# Nanobody edits against a Bacillus FtsK gamma domain

The target is an FtsK gamma domain-containing protein from Bacillus.

Target sequence: MKKSLTYEEVRDWVMSNPFGDRTMSPIAIKYRYMISYMDAAKFLERLEQDGIVSQWDEVVGSPRTILKTSQSSGNV

Starting nanobody: QVQLVESGGGLVQAGGSLRLSCAASGFTDNILRMRWYRQAPGKEREWVAAISRFLGRTYYADSVKGRFTISRDNAKNTVYLQMNSLKPEDTAVYYCNVEDLENDYGPDDYWGQGTQVTVSA

Structure prediction before any mutation:
């Protein structure tokens, strides 16, 4: 049986700051895990609730800011 | 056919209340966020409130916090804006906005026609 994608897996990946610029979007999650846009958006609502990403701004489709990371700062 | 219909606007005295409704039709399970905006004469349209699809988190502009409450009825695809302690400065056309996943490339948004709210001193 295929392993189901868990919130904890997505959270850990997001907290790794995978693009180096502290941005995250539903599109990025969708392509990382090959899931639907709606499922990726659902993960982002949980990440926001947990304080890991910023709330939406007013621009449709704009990325969120990663507020908590698992790595030390210093990469530039 | 996607449609957004606002209702509930009108004339009210300062300190009064109104409840706006926005009925969304033609949208399926692809709604991501529902929002209220307003535009006063001679001013730029401004965001007022939002409610998220999955967790129902609510968000407010500072100018309306504590006075306005956004809510929704998922069964009816309807969002509400309860406006209390209204001020003349709240006078505007109020617009409903729905952010919806139109295709796999990302969301787009849709606007209603607006409903006039006039708050007299």
């Amino acid at each position: 049986m295929k392993k189901s994608l868990t919130y904890e897996e997505v959270r850990d990946w997001v907290m790794s700051n995978p693009f180096g610029d502290r941005t995250m979007s539903p599109i990025a999650i969708k392509y990382r895990y090959m899931i639907s846009y709606m499922d990726a958006a659902k993960f982002l609502e949980r990440l926001e609730q947990d304080g890991i990403v910023s709330q939406w701004d007013e621009v449709v489709g704009s990325p969120r800011t990663i507020l908590k990371t698992s790595q030390s700062s210093g990469n530039v | 056919q996607v449609q957004l219909v606002e209702s509930g606007g009108g004339l009210v005295q300062a300190g009064g209340s109104l409840r706006l409704s926005c009925a969304a039709s033609g949208f399926t399970d692809n709604i991501l966020r529902m929002r209220w905006y307003r535009q006063a004469p001679g001013k730029e349209r401004e965001w007022v409130a939002a409610i998220s699809r999955f967790l129902g988190r609510t968000y407010y502009a500072d100018s309306v916090k504590g006075r306005f409450t956004i809510s929704r009825d998922n069964a009816k695809n309807t969002v509400y804006l309860q406006m209390n302690s209204l001020k003349p400065e709240d006078t505007a056309v109020y617009y409903c906005n729905v952010e919806d996943l139109e295709n796999d490339y990302g969301p787009d948004d849709y606007w209603g026609q607006g409903t006039q709210v006039t708050v007299s001193a």

All structures here are modelled, so every effect on binding is a prediction rather than a measurement.

## 1. Arg57Trp and Pro107Gly

The starting nanobody is our first reference. Its Arg57, in CDR2, forms a salt bridge with target Glu48, and Pro107, in CDR3, rests against target Tyr37 and Val60. Arg57Trp with Pro107Gly, compared with the reference, is predicted to reduce affinity. The mutant has no reliable pose, so I can only infer that losing a charge pair, loosening CDR3, or both are costly.

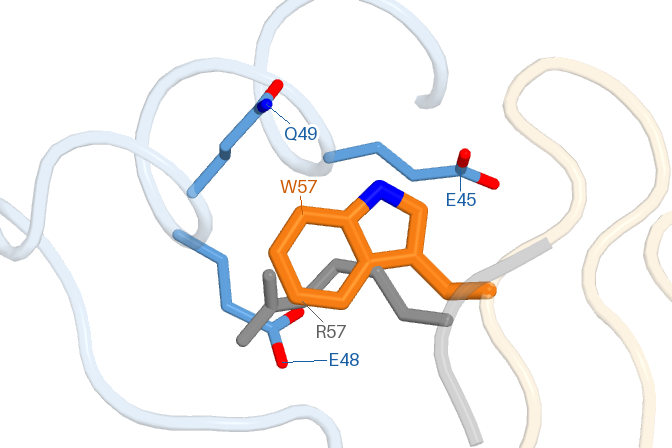
Arg57Trp beside target Glu45, Glu48 and Gln49, with the old side chain gray, the new one orange and target residues blue. In every panel, a dashed line is a polar contact in that particular model; some don't hold up in repeat predictions, and the text doesn't count them.

## 2. Phe54Leu and Leu101Asn

Phe54 in CDR2 lies across target Met38, Ala41, Lys42 and Glu45, and its backbone hydrogen-bonds to that glutamate. Leu101 in CDR3 touches target Tyr37 and Met38. I'd call this pair a predicted loser for binding. Its placement is uncertain, but polar asparagine may be a poor partner for an aromatic ring and a methionine.

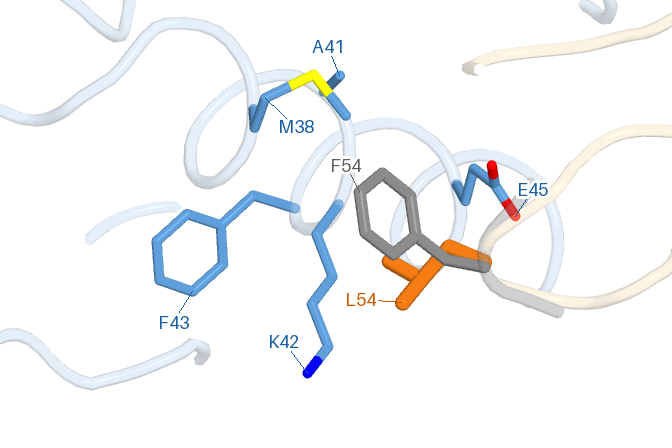
Phe54Leu overlaid on the reference pose, near target Met38, Ala41, Lys42 and Glu45.

## 3. Arg57Thr

This edit alone replaces the arginine paired with target Glu48. For the binder carrying Arg57Thr, the modelled association is disfavored relative to the reference. No dependable pose emerges. Threonine is short and neutral, so the likely cost is a salt bridge that nothing in this background makes up for.

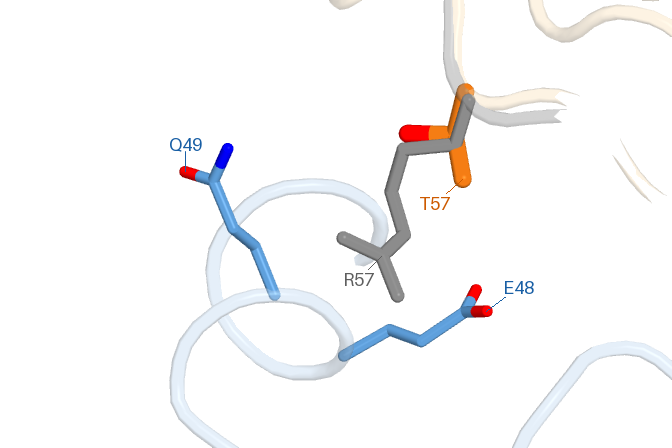
Arg57Thr with target Glu48 and Gln49.

## 4. Leu32Asn, Leu55Ile, Asp108Thr and Asp109Ser

Leu32 in CDR1 contacts target Tyr37 and Met38. Leu55 in CDR2 meets target Glu45 and Gln49, with a backbone hydrogen bond to the former. In CDR3, Asp109 sits against target Val60, which Asp108 only grazes.

With these edits in place, the target is expected to be engaged less well than by the reference. The new contacts are unresolved. I suspect the loss of nonpolar surface at position 32, though any of the four could contribute.

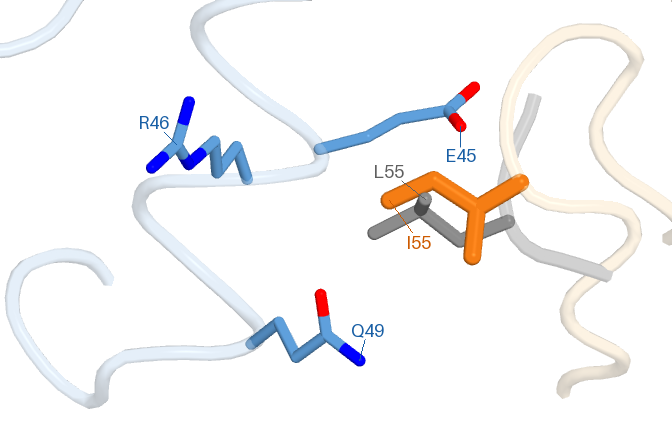
Leu55Ile with target Glu45, Arg46 and Gln49.

## 5. Arg33Leu and Asp100Tyr

Arg33 in CDR1 leans on target Trp56 and hydrogen-bonds to the backbone of target Asp57. Asp100 in CDR3 has no consistent contact. The prediction is that this mutant will gain affinity, and it becomes the reference.

Leu33 gives up the hydrogen bond but stays on the tryptophan, which binder Arg35 and Trp47 now also touch as Ser52 leaves it. Binder Asn30 picks up target Met38. Leucine plausibly suits the broad indole ring better than a charged side chain does. Tyr100 finds no regular partner, but an indirect contribution remains possible.

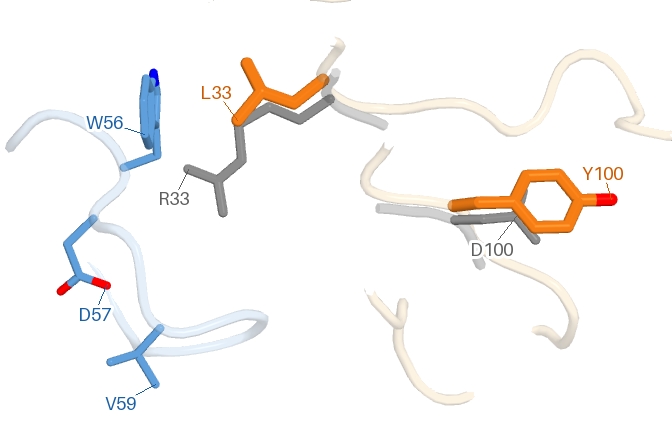
Arg33Leu and Asp100Tyr, with target Trp56, Asp57 and Val59.

## 6. Leu55Asn and Glu99Tyr

Binder Leu55 contacts target Glu45 and Gln49, while Glu99 in CDR3 lies against target Val60. These two edits, compared with the new reference, are predicted to reduce affinity sharply. The mutant cannot be placed with confidence. Asparagine may lose leucine's packing along the target helix, or tyrosine may crowd the valine.

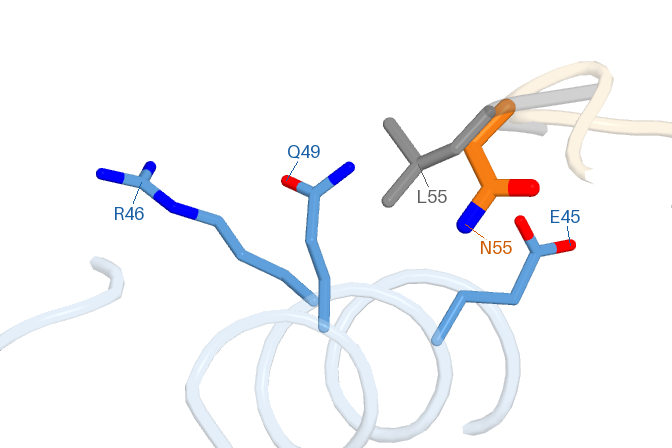
Leu55Asn overlaid on the reference pose, near target Glu45, Arg46 and Gln49.

## 7. Ile31Leu, Arg35Lys, Leu101Val and Pro107Ala

In CDR1, Ile31 brushes target Met38 and Arg35 rests on target Trp56. Binder Leu101 and Pro107 share target Tyr37 and also reach its Met38 and Val60, respectively. I'd call this set a heavy loser for predicted binding. There is no trustworthy pose, but three edits trim side chains that touch the target, and small packing losses could add up.

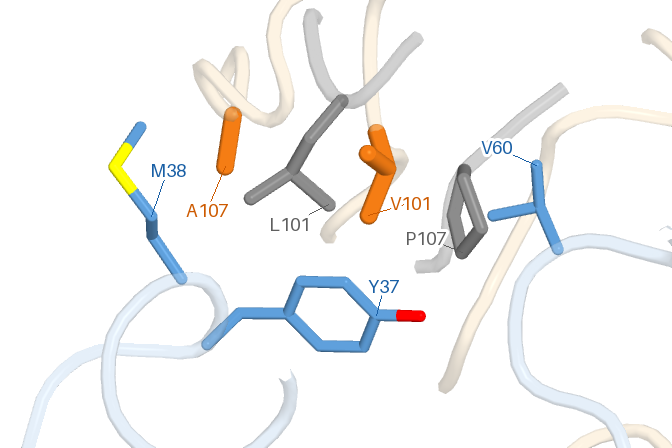
Leu101Val and Pro107Ala with target Tyr37, Met38 and Val60.

## 8. Phe54Leu

Here the only edit is to the phenylalanine covering target Met38, Ala41, Lys42 and Glu45. For the binder carrying Phe54Leu, the computed association is strongly disfavored relative to the reference. The bound arrangement is unclear. With its present neighbors, CDR2 seems to depend on the larger surface of the ring.

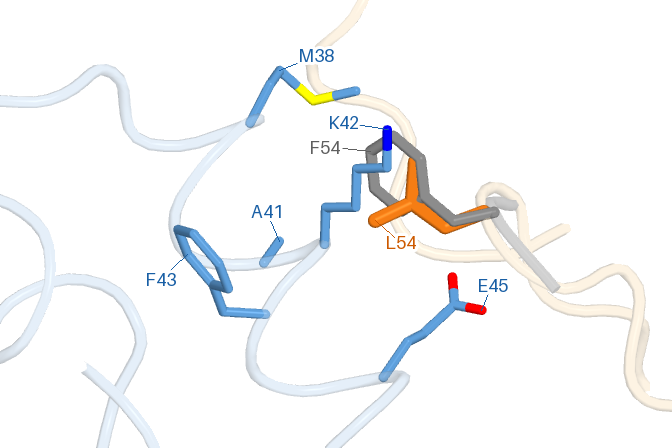
Phe54Leu superimposed on the reference pose, with target Met38, Ala41, Lys42 and Glu45.

## 9. Leu32Met, Phe54Leu, Arg57Thr and Glu102Pro

Binder Leu32 touches target Tyr37 and Met38, and Phe54 covers the helix patch just described. Arg57 pairs with target Glu48 and contacts target Gln49, while Glu102 in CDR3 has no stable partner. With all four edits in place, the target is predicted to be engaged far better than by the reference, so this mutant takes over.

Thr57 hydrogen-bonds to target Glu45 and Gln49, and its backbone also bonds to that glutamate. Leu54 keeps target Met38, Ala41 and Lys42, Met32 keeps target Tyr37, and Pro102 makes no lasting contact. Elsewhere, binder Asp104 gains target Ser36 and Pro107 gains target Gly61. Binder Asn30 leaves target Met38, and target Glu45 loses packing from Ser52 and a backbone bond from Arg53.

Phe54Leu and Arg57Thr each lost alone, so context matters. Perhaps the two smaller residues together let CDR2 settle where threonine can reach its partners. Met32 or a stiffer CDR3 could also be responsible.

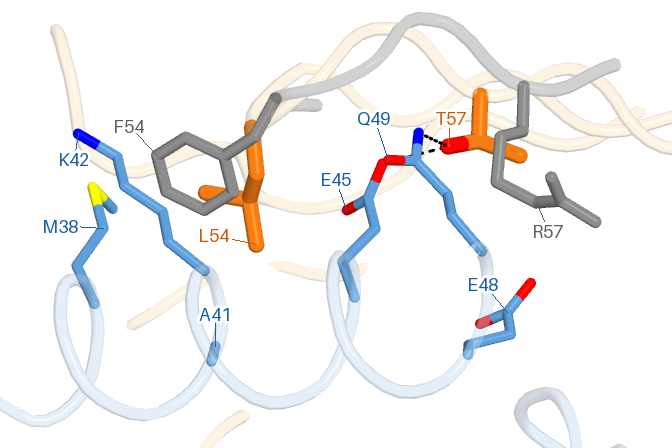
Phe54Leu and Arg57Thr with target Met38, Ala41, Lys42, Glu45, Glu48 and Gln49.

## 10. Met32Leu, Leu33Pro, Leu55Gly and Thr57Asn

Binder Met32 and Leu33 sit on target Tyr37 and Trp56, respectively. Leu55 now lies along target Glu45 and Arg46, and Thr57 bonds to target Glu45 and Gln49. This mutant is expected to lose a great deal of affinity. It has no convincing pose. Proline restricts the backbone and glycine frees it, so both CDR1 and CDR2 may change shape.

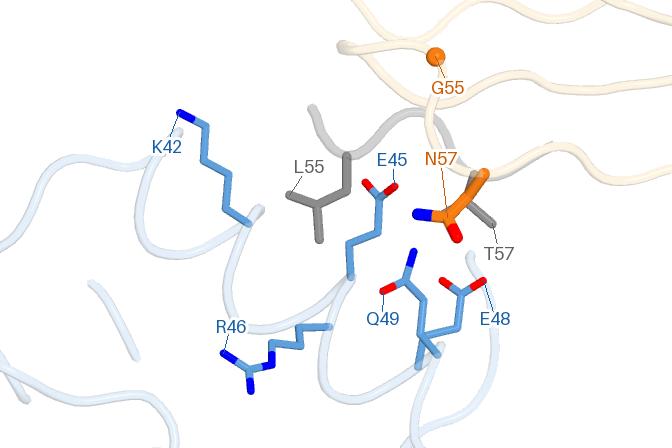
Thr57Asn and Leu55Gly overlaid on the reference pose, near target Glu45, Arg46 and Gln49.

## 11. Leu33Val and Gly106Asp

Binder Leu33 contacts target Trp56, and Gly106 in CDR3 just skims target Tyr37. The pair, compared with the reference, is predicted to reduce affinity greatly. Without a settled pose, I can only suggest that valine falls short of the tryptophan or that aspartate disturbs a turn suited to glycine.

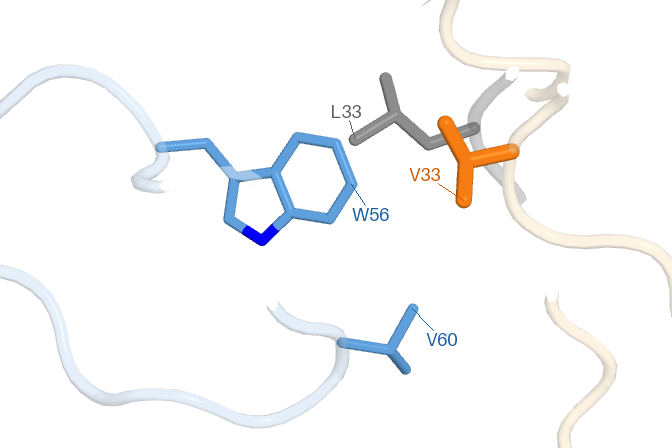
Leu33Val with target Trp56 and Val60.

## 12. Arg53Phe

Arg53 in CDR2 has no persistent target contact in the reference. I'd call Arg53Phe a predicted winner for binding, and it is carried forward. Phe53 has no persistent contact either, so although the gain belongs to this edit, the contacts don't explain it.

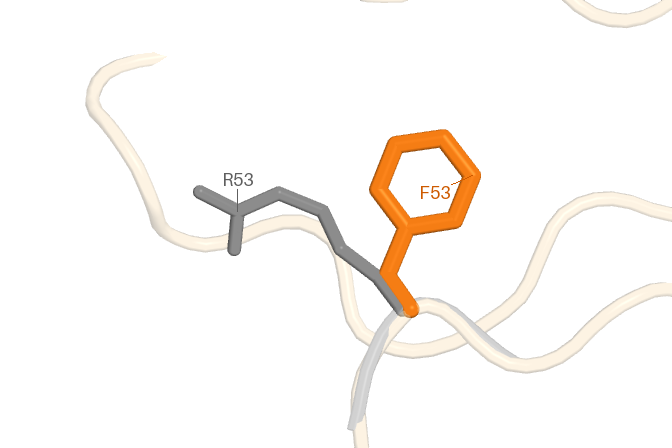
Arg53Phe, with no target residue near enough to be drawn.

## 13. Gly56Arg, Thr57Val, Tyr105Asp and Pro107Tyr

In CDR2, Gly56 grazes target Glu45, and Thr57 bonds to target Glu45 and Gln49. In CDR3, Tyr105 rests on target Lys30, and Pro107 on target Tyr37, Val60 and Gly61. For the binder carrying these edits, the modelled association is heavily disfavored relative to the reference.

No reliable placement is found. Valine lacks threonine's hydrogen-bonding hydroxyl, and the added bulk at 56 and 107 may not fit, but these effects can't be separated.

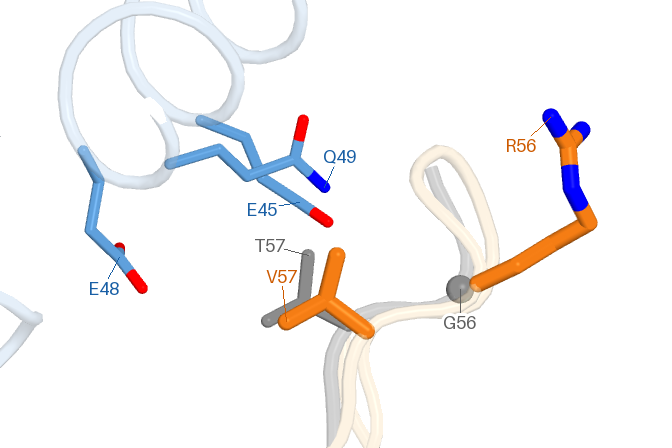
Thr57Val and Gly56Arg overlaid on the reference pose, near target Glu45, Glu48 and Gln49.

## 14. Leu54Phe and Tyr105Asp

Binder Leu54 covers target Met38, Ala41 and Lys42, while Tyr105 touches target Lys30. With both edits in place, the target is predicted to be engaged far worse than by the reference.

Phe54 keeps leucine's contacts and adds target Glu45. Asp105 leaves the lysine despite its opposite charge, and only brushes target Ile27 and Tyr37. Lost tyrosine packing may be the cost, or phenylalanine may no longer suit the edited CDR2.

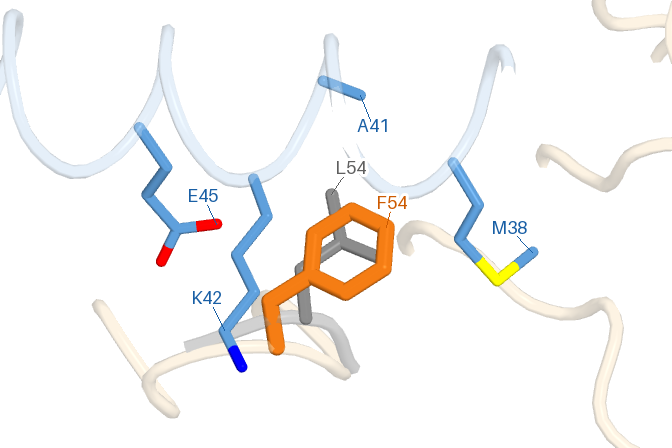
Leu54Phe with target Met38, Ala41, Lys42 and Glu45.

## 15. Glu99Trp, Asp104Leu, Tyr105Phe and Asp108Val

All four sit in CDR3. Asp104 forms a salt bridge with target Lys30, touches target Ser36 and hydrogen-bonds to the backbone of target Tyr37. Tyr105 contacts the same lysine, and Glu99 and, marginally, Asp108 meet target Val60.

This mutant is expected to lose affinity by a wide margin. Its pose is uncertain. Leucine can make neither of aspartate's polar side-chain interactions, which is my leading guess at the cause.

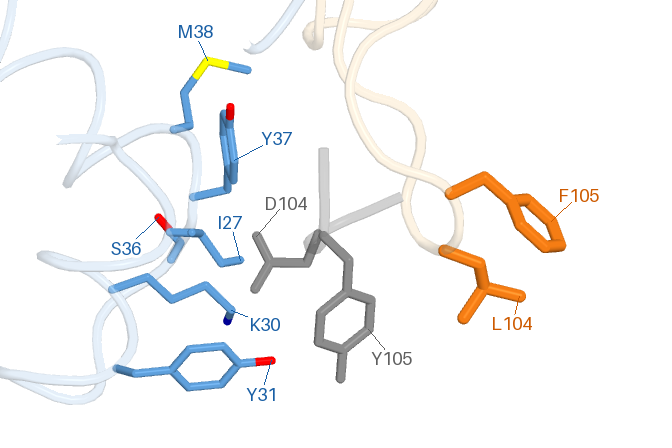
Asp104Leu and Tyr105Phe overlaid on the reference pose, near target Lys30, Ser36 and Tyr37.

## 16. Leu33Arg and Leu54Phe

These edits restore two starting residues, replacing the leucine on target Trp56 and the one on target Met38, Ala41 and Lys42. Compared with the reference, they are predicted to reduce affinity steeply.

Arg33 still touches the tryptophan but lies near target Arg64, and Phe54 again adds target Glu45. Binder Arg35 and Trp47 gain target Glu58, and Leu55 gains target Gln49, while Met32 loses target Met38 and Pro107 loses target Gly61. Repulsion between the arginines is a plausible cause, though Phe54, shared with mutant 14, is also suspect.

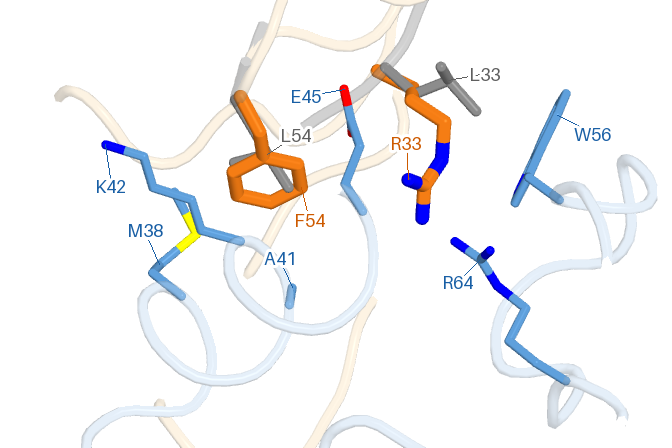
Leu54Phe and Leu33Arg with target Met38, Ala41, Lys42, Glu45, Trp56 and Arg64.

## The design and what this target wants

The best design overall is mutant 12, predicted to bind far better than the start and modelled with a confident interface. It carries Leu32Met, Arg33Leu, Arg53Phe, Phe54Leu, Arg57Thr, Asp100Tyr and Glu102Pro.

Final sequence: QVQLVESGGGLVQAGGSLRLSCAASGFTDNIMLMRWYRQAPGKEREWVAAISFLLGTTYYADSVKGRFTISRDNAKNTVYLQMNSLKPEDTAVYYCNVEYLPNDYGPDDYWGQGTQVTVSA

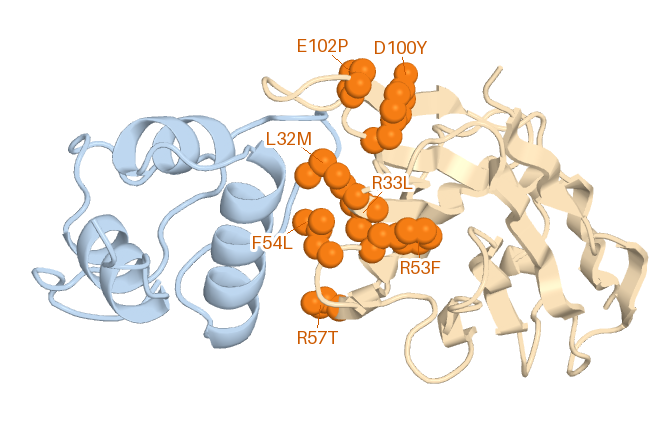
The final complex, with the target pale blue, the binder pale orange and side chains that differ from the start as orange spheres.

The predictions favor nonpolar packing on two target patches. Target Trp56 is covered by binder Leu33, Ala50, Tyr59 and framework Trp47, with Arg35 alongside. Target Tyr37 and Met38 take binder Met32 and Leu101, while Pro107 spans from that tyrosine to target Val60 and Gly61.

Along the target helix, they favor aliphatic side chains at binder 54 and 55, flanked by hydroxyls: Ser52 for target Glu45, Thr57 for target Glu45 and Gln49, and Tyr59 for target Glu48. Leu54 and Thr57 are favored only as part of a combined change, since phenylalanine and arginine beat them in single swaps. Near target Lys30, the favored design has an acid at binder 104 and an aromatic ring at 105. Phenylalanine is preferred to arginine at binder 53 for no visible reason.

The predictions argue against positive charge at binder 33, asparagine in place of the nonpolar residues at 32, 55 or 101, and replacing Pro107. Those warnings all come from mutants with several edits, so hold each loosely.